Student: The target is endoribonuclease L-PSP from Sordariales: MSEPTSSLKPVFFTYRGHGEILSKEFHYSQAVRIGNRIEISGQGGWDPSTGAIPSSLTEEIEQAFSNVELTLQAASPDPSKKVTWRQVYSARSFHTPASMTEDGLAAVAAALKKFCGPDHKPILTAVGTPQLALPGMNIEIEVVALVDLNN

The starting design is a 93-residue minibinder: GYIEIDVRAPAGEEDFDADILAQATVTDENGREVSLYIEIEANASADDDGDSVVRIDIPPDASDSVIEQAIAIAKAALGSDSPNQTADVRYVD

This is the structural model for those sequences.
Amino acid sequence: MSEPTSSLKPVFFTYRGHGEILSKEFHYSQAVRIGNRIEISGQGGWDPSTGAIPSSLTEEIEQAFSNVELTLQAASPDPSKKVTWRQVYSARSFHTPASMTEDGLAAVAAALKKFCGPDHKPILTAVGTPQLALPGMNIEIEVVALVDLNN
Amino acid sequence: GYIEIDVRAPAGEEDFDADILAQATVTDENGREVSLYIEIEANASADDDGDSVVRIDIPPDASDSVIEQAIAIAKAALGSDSPNQTADVRYVD
């Protein structure tokens, strides 16, 4: 059992590429790990290397879900195992009007089923907003995970 | 100076390669906070052992206590305190 003070100290993580650029430009981290819990900054549908956002909303949503996994894995970089949506217990999705639609919410539900699998359903809040922080964004997702959940 | 930790892990479920930046704060024996800036090159393979490298920038005056805490944090972050992994630690001036 690790020492209480050292195991409770937060470690902040940032993936290289677009994550590093955002972290430097806006003075924040992509994720924090405290013991077995990971919390992430909201992930948009940007390409993690270039920052480019797909013109297709479905592709943007899929990329945002993939970036969530990239960010979770950066916060638990154990090279012998992966941290995925199966470890997520709480999610929030933030939508511009372009994605706060019946089709957009259906795409989020489909992505949740795909990434979490049929037997894992995290809690979810979906919220509409006039715009998101970066040009071209239509969705942003933040999650909280436990690294040992569903192992 | 910096600390370099080379971590070898057994084959995993999938390939994984990532460059990661991490930051943590430790407290020295005098109660002063020391920020650690950590660079991680994480590598895993489904077919072979994975090799990862951790570099921790430390102040030139870092005490042995700070250095020990830095190593522990880096190993815990990588999961290298698992019995299935090996880690080689060296200090570079």

How does it sit?

Tutor: Its second strand pairs with a target strand, binder Asp19, Leu21 and Gln23 making backbone hydrogen bonds to target Arg16, Thr14 and Phe12. Binder Phe16, Ile20, Ile40 and Leu78 cover a patch around target Gln73, Ala74 and Pro77. Binder Glu14 and Glu39 form salt bridges with target Lys82 and Arg16, and binder Gln85 hydrogen-bonds to target Asp78. All structures and binding changes here are computed, not measured. Each trial edits the best binder so far, the template.

Student: Is predicted binding worse or better with D93N?

Tutor: Worse. The binder's terminal Asp93 has no steady target contact, yet with neutral asparagine the binder cannot be placed reliably. The contacts don't explain this.

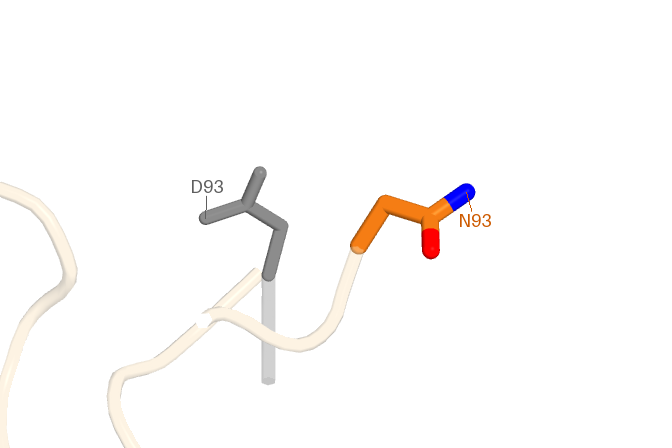
D93N laid onto the earlier pose, old side chain gray and new orange, with no target residue (blue in close-ups) near enough to draw. Here and below, any dashes link polar atoms that lie close in one sampled model; the discussion ignores those that don't recur across predictions.

Student: True or false: T25V, A72D and S80A together change predicted binding very little.

Tutor: False; it improves, and this becomes the template. Binder strand position 25 grazes target Lys9 before and after, helix residue Asp72 now brushes target Ser6, and loop position 80 stays clear. Elsewhere, binder Asp19 gains a salt bridge to target Arg16, and binder Ala42 meets target Pro77. The benefit may be indirect, and no single edit can claim it.

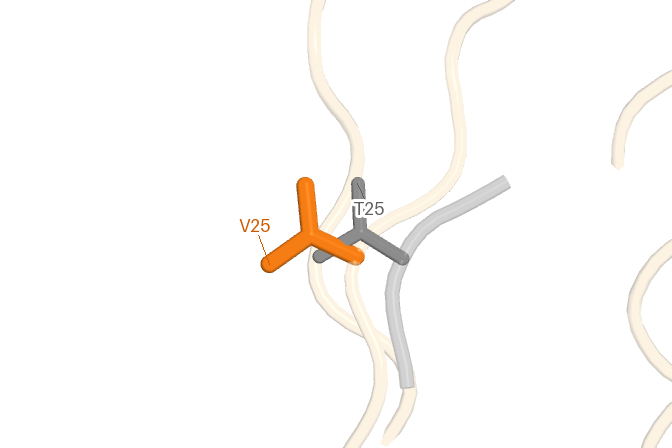
T25V, with no target residue near enough to draw.

Student: Is the F16M, Q23D variant a weaker or stronger predicted partner?

Tutor: Much weaker, it appears, with no dependable placement. Binder Phe16 lies against target Gln73, Pro77 and Pro79, where flexible methionine may replace a flat ring poorly. Aspartate, a poor strand former, could also disturb pairing with target Phe12.

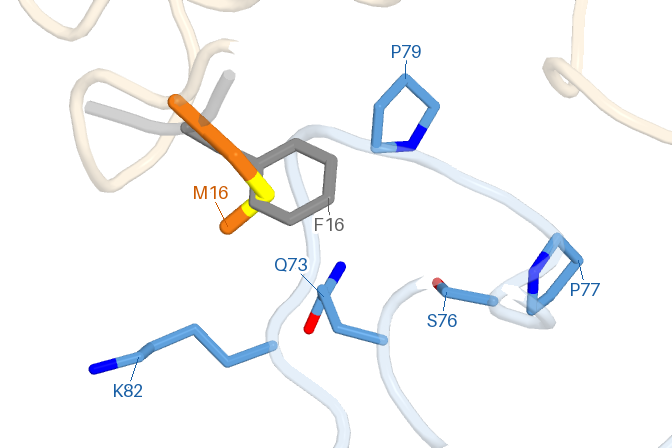
F16M beside target Gln73, Pro77 and Pro79.

Student: Can you tell me whether L21V with Q23F damages the interface?

Tutor: Yes, predicted binding suffers badly, and the pose becomes uncertain. Both positions pair with the target strand, and binder Leu21 also rests against target Arg16 and Glu20. Valine may lack that reach, or phenylalanine may be too bulky.

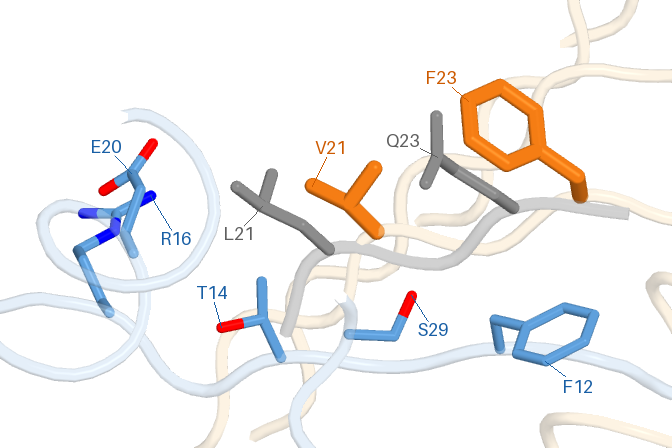
L21V and Q23F near target Phe12, Thr14, Arg16 and Glu20.

Student: Is modelled binding worse or better with F16V and I40E?

Tutor: Far worse, with no reliable arrangement. Binder Phe16 and third-strand Ile40 both touch target Pro77. Shrinking one and charging the other plausibly strips that nonpolar ring of its cover.

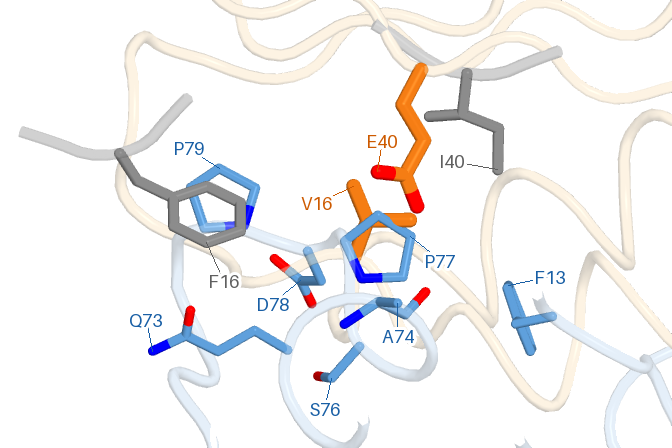
F16V and I40E laid onto the earlier pose, near target Gln73, Pro77 and Pro79.

Student: True or false: Q23N, Q69A and D93N leave predicted binding much the same.

Tutor: False; it deteriorates. Binder Asn23 keeps the backbone bond to target Phe12, helix position 69 trades a faint touch on target Lys9 for one on Ser6, and binder position 93 stays clear. These small shifts don't explain the loss.

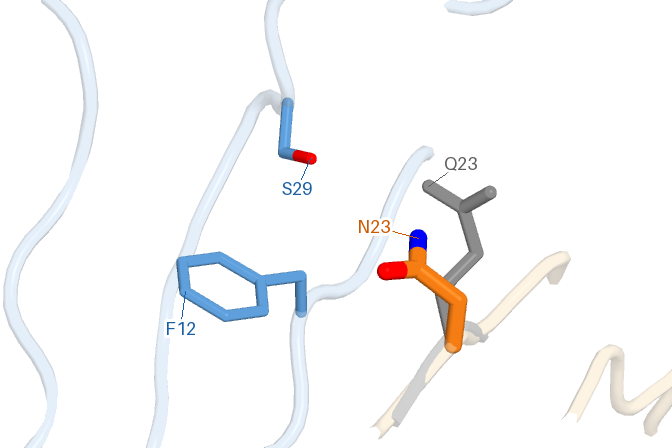
Q23N beside target Phe12 and Ser29.

Student: Does Q23E alone make a weaker or stronger partner?

Tutor: Much weaker, by prediction. Binder Gln23 pairs with target Phe12, whereas the glutamate variant has no trustworthy pose. The side chains are similar in size, so charge may matter in this template, though a backbone contact doesn't show why.

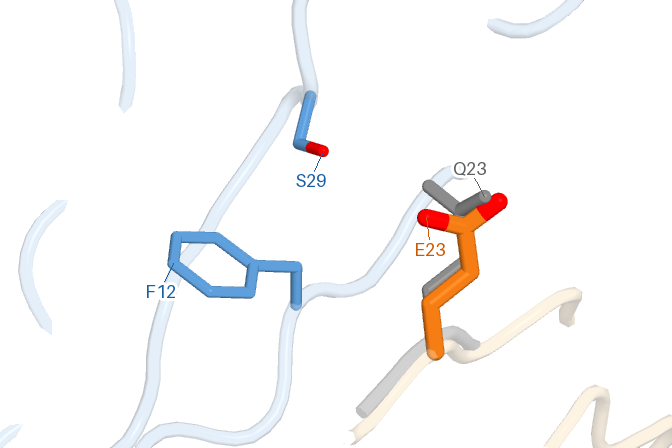
Q23E beside target Phe12 and Ser29.

Student: Do E14S, Q23N and D72A damage the interface?

Tutor: Yes, binding is expected to suffer greatly, and placement is unreliable. Serine cannot keep the binder loop's salt bridge to target Lys82. The other edits alter residues meeting target Phe12 and Ser6, so the cause stays open.

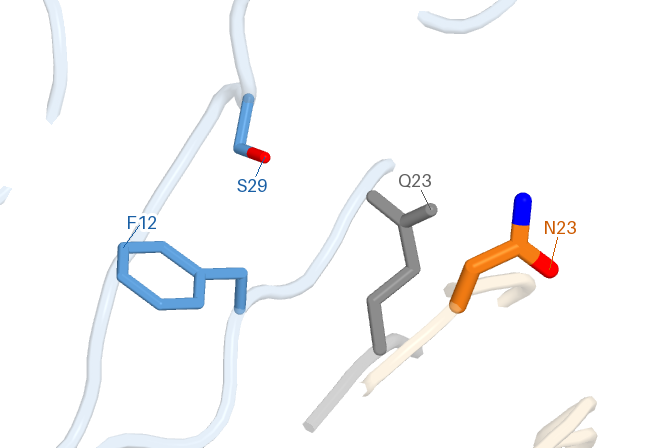
Q23N laid onto the earlier pose, near target Phe12 and Ser29.

Student: Is predicted binding worse or better with Q23D and E39K?

Tutor: Far worse, without a settled pose. Binder Glu39 forms a salt bridge with target Arg16, which lysine would probably repel. Aspartate may also unsettle the pairing with target Phe12.

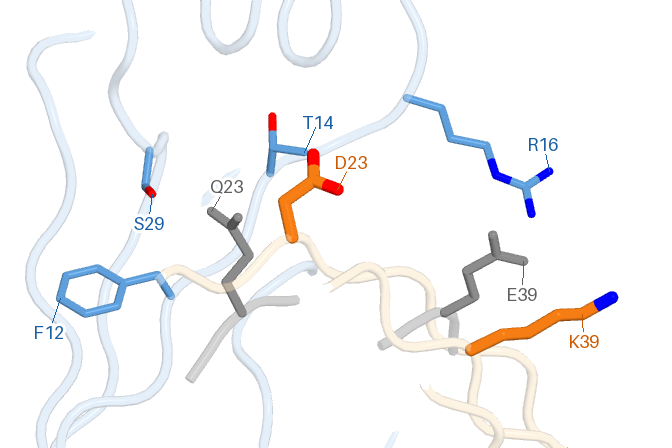
Q23D and E39K near target Phe12, Thr14 and Arg16.

Student: True or false: V26E, I73S and L78K hardly change computed binding.

Tutor: False; it deteriorates sharply, leaving the pose in doubt. Binder strand residue Val26 and helix residues Ile73 and Leu78 rest on target Lys9, Ser6 and Pro77, respectively. Polar replacements could spoil that packing or the binder's own fold.

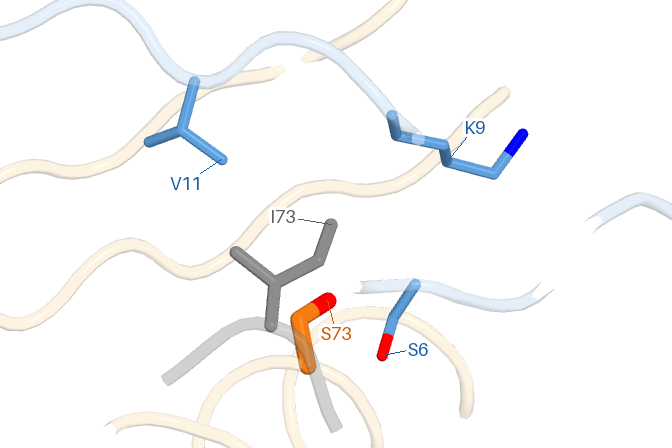
I73S laid onto the earlier pose, near target Ser6, Lys9 and Val11.

Student: Is the Q23N, Q69R variant a weaker or stronger partner?

Tutor: Much weaker, the prediction suggests, with no clear placement. Binder Gln69 grazes target Lys9, so arginine could bring like charges together. Asparagine, less suited to strands than glutamine, may also contribute opposite target Phe12.

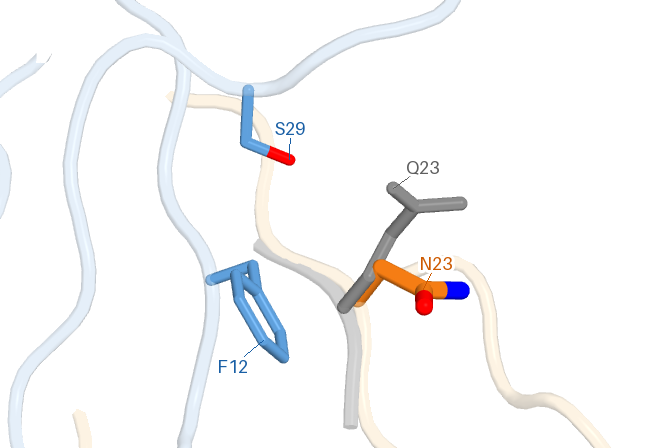
Q23N with target Phe12 and Ser29.

Student: Can you say whether L21I with Q23K damages the interface?

Tutor: Yes, modelled binding suffers. Both backbone bonds, to target Thr14 and Phe12, survive, and binder Ile21 still touches target Arg16 and Glu20, so the contacts offer no explanation. The template still carries only T25V, A72D and S80A.

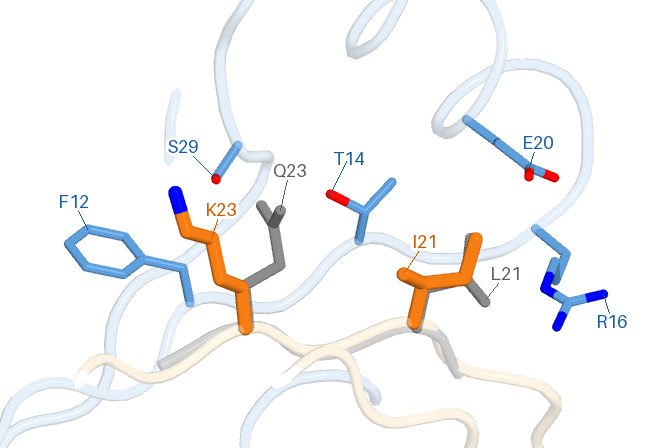
L21I and Q23K near target Phe12, Thr14, Arg16 and Glu20.

Student: Is predicted binding worse or better with A74G and Q85R?

Tutor: Better, and both carry forward. Binder loop residue Gln85 has no steady contact in the template, but long, positive arginine lies against target Asp78 and forms a salt bridge. That plausibly helps, though binder helix position 74, out of contact either way, may contribute.

Elsewhere, binder Glu13 and Ala44 gain contacts with target Ser80, and binder Ala42 shifts from target Pro77 to Pro79. Binder Asp19 loses its salt bridge, and binder Ile40 leaves target Pro77.

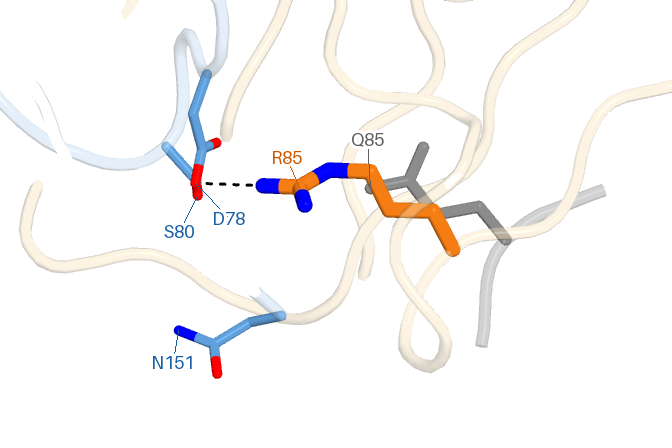
Q85R beside target Asp78, Ser80 and Asn151.

Student: True or false: on this template, Q23E changes predicted binding very little.

Tutor: True, and the template keeps Gln23. Either residue makes the backbone bond to target Phe12. This same edit was very costly earlier, so its effect evidently depends on the rest of the binder.

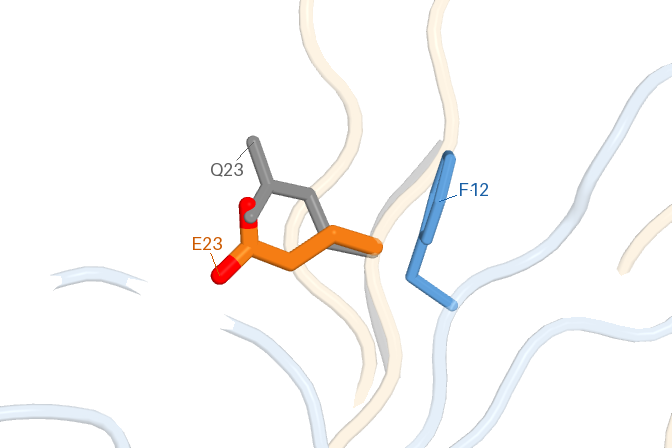
Q23E beside target Phe12.

Student: Is the G12S variant a weaker or stronger predicted partner?

Tutor: Stronger, it appears, and it becomes the template. Binder loop residue Gly12 skims target Ser80, while serine has no lasting contact. Binder Ile20 and Ile40 regain target Pro77, as binder Glu13, Glu14 and Ala42 give up contacts along that target loop. Serine may restrict the binder loop's flexibility and shift the fit indirectly.

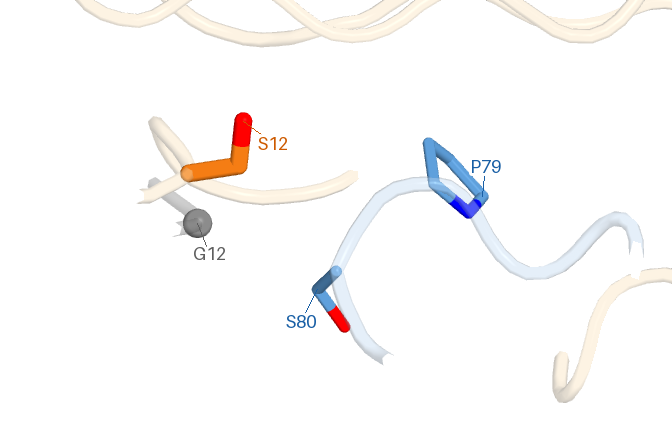
G12S near target Pro79 and Ser80.

Student: Can you tell me whether A18L with I20V damages the interface?

Tutor: No, it likely benefits binding, by prediction, and both edits are kept. On the binder's second strand, Ala18 has no steady contact, but leucine reaches target Gln73 and Pro77. Binder Ile20 touches target Phe13, Ala74 and Pro77, while smaller valine keeps only Ala74. The pair may spread nonpolar bulk better across the patch, though neither edit is tested alone.

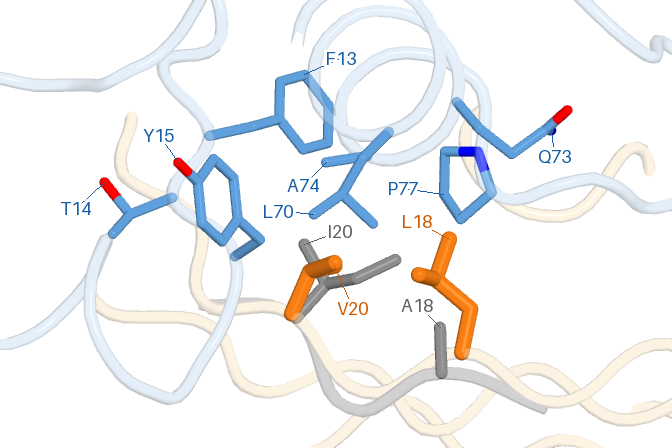
A18L and I20V near target Phe13, Gln73, Ala74 and Pro77.

Student: Which design is best overall?

Tutor: That last one, predicted to bind far better than the start, with a confidently modelled interface. It carries G12S, A18L, I20V, T25V, A72D, A74G, S80A and Q85R: GYIEIDVRAPASEEDFDLDVLAQAVVTDENGREVSLYIEIEANASADDDGDSVVRIDIPPDASDSVIEQAIDIGKAALGADSPNRTADVRYVD

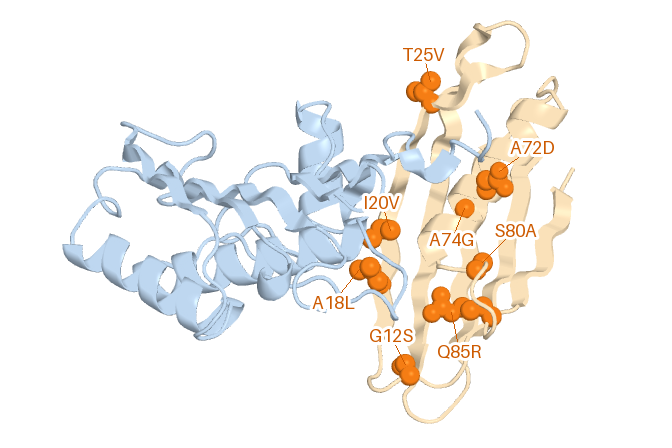
The final complex, target pale blue and binder pale orange, with side chains that differ from the start as orange spheres.

Student: What does this target want from a binder?

Tutor: The predictions favor a strand paired with target Phe12 and Thr14, with leucine at binder position 21 and glutamine the safest choice at 23. They favor nonpolar cover for target Gln73, Ala74, Pro77 and Pro79, supplied by binder Phe16, Leu18, Val20, Ile40, Ala42 and Ala44. Around that, they favor complementary charges: binder Glu14 for target Lys82, binder Asp19 for target Arg16, and binder Arg85 for target Asp78.

They argue against shrinking binder Phe16, charging the residues that cover target Pro77, putting positive charge near target Arg16 or Lys9, and placing aspartate or asparagine at binder position 23. Those warnings come from combined edits, so each remains an inference.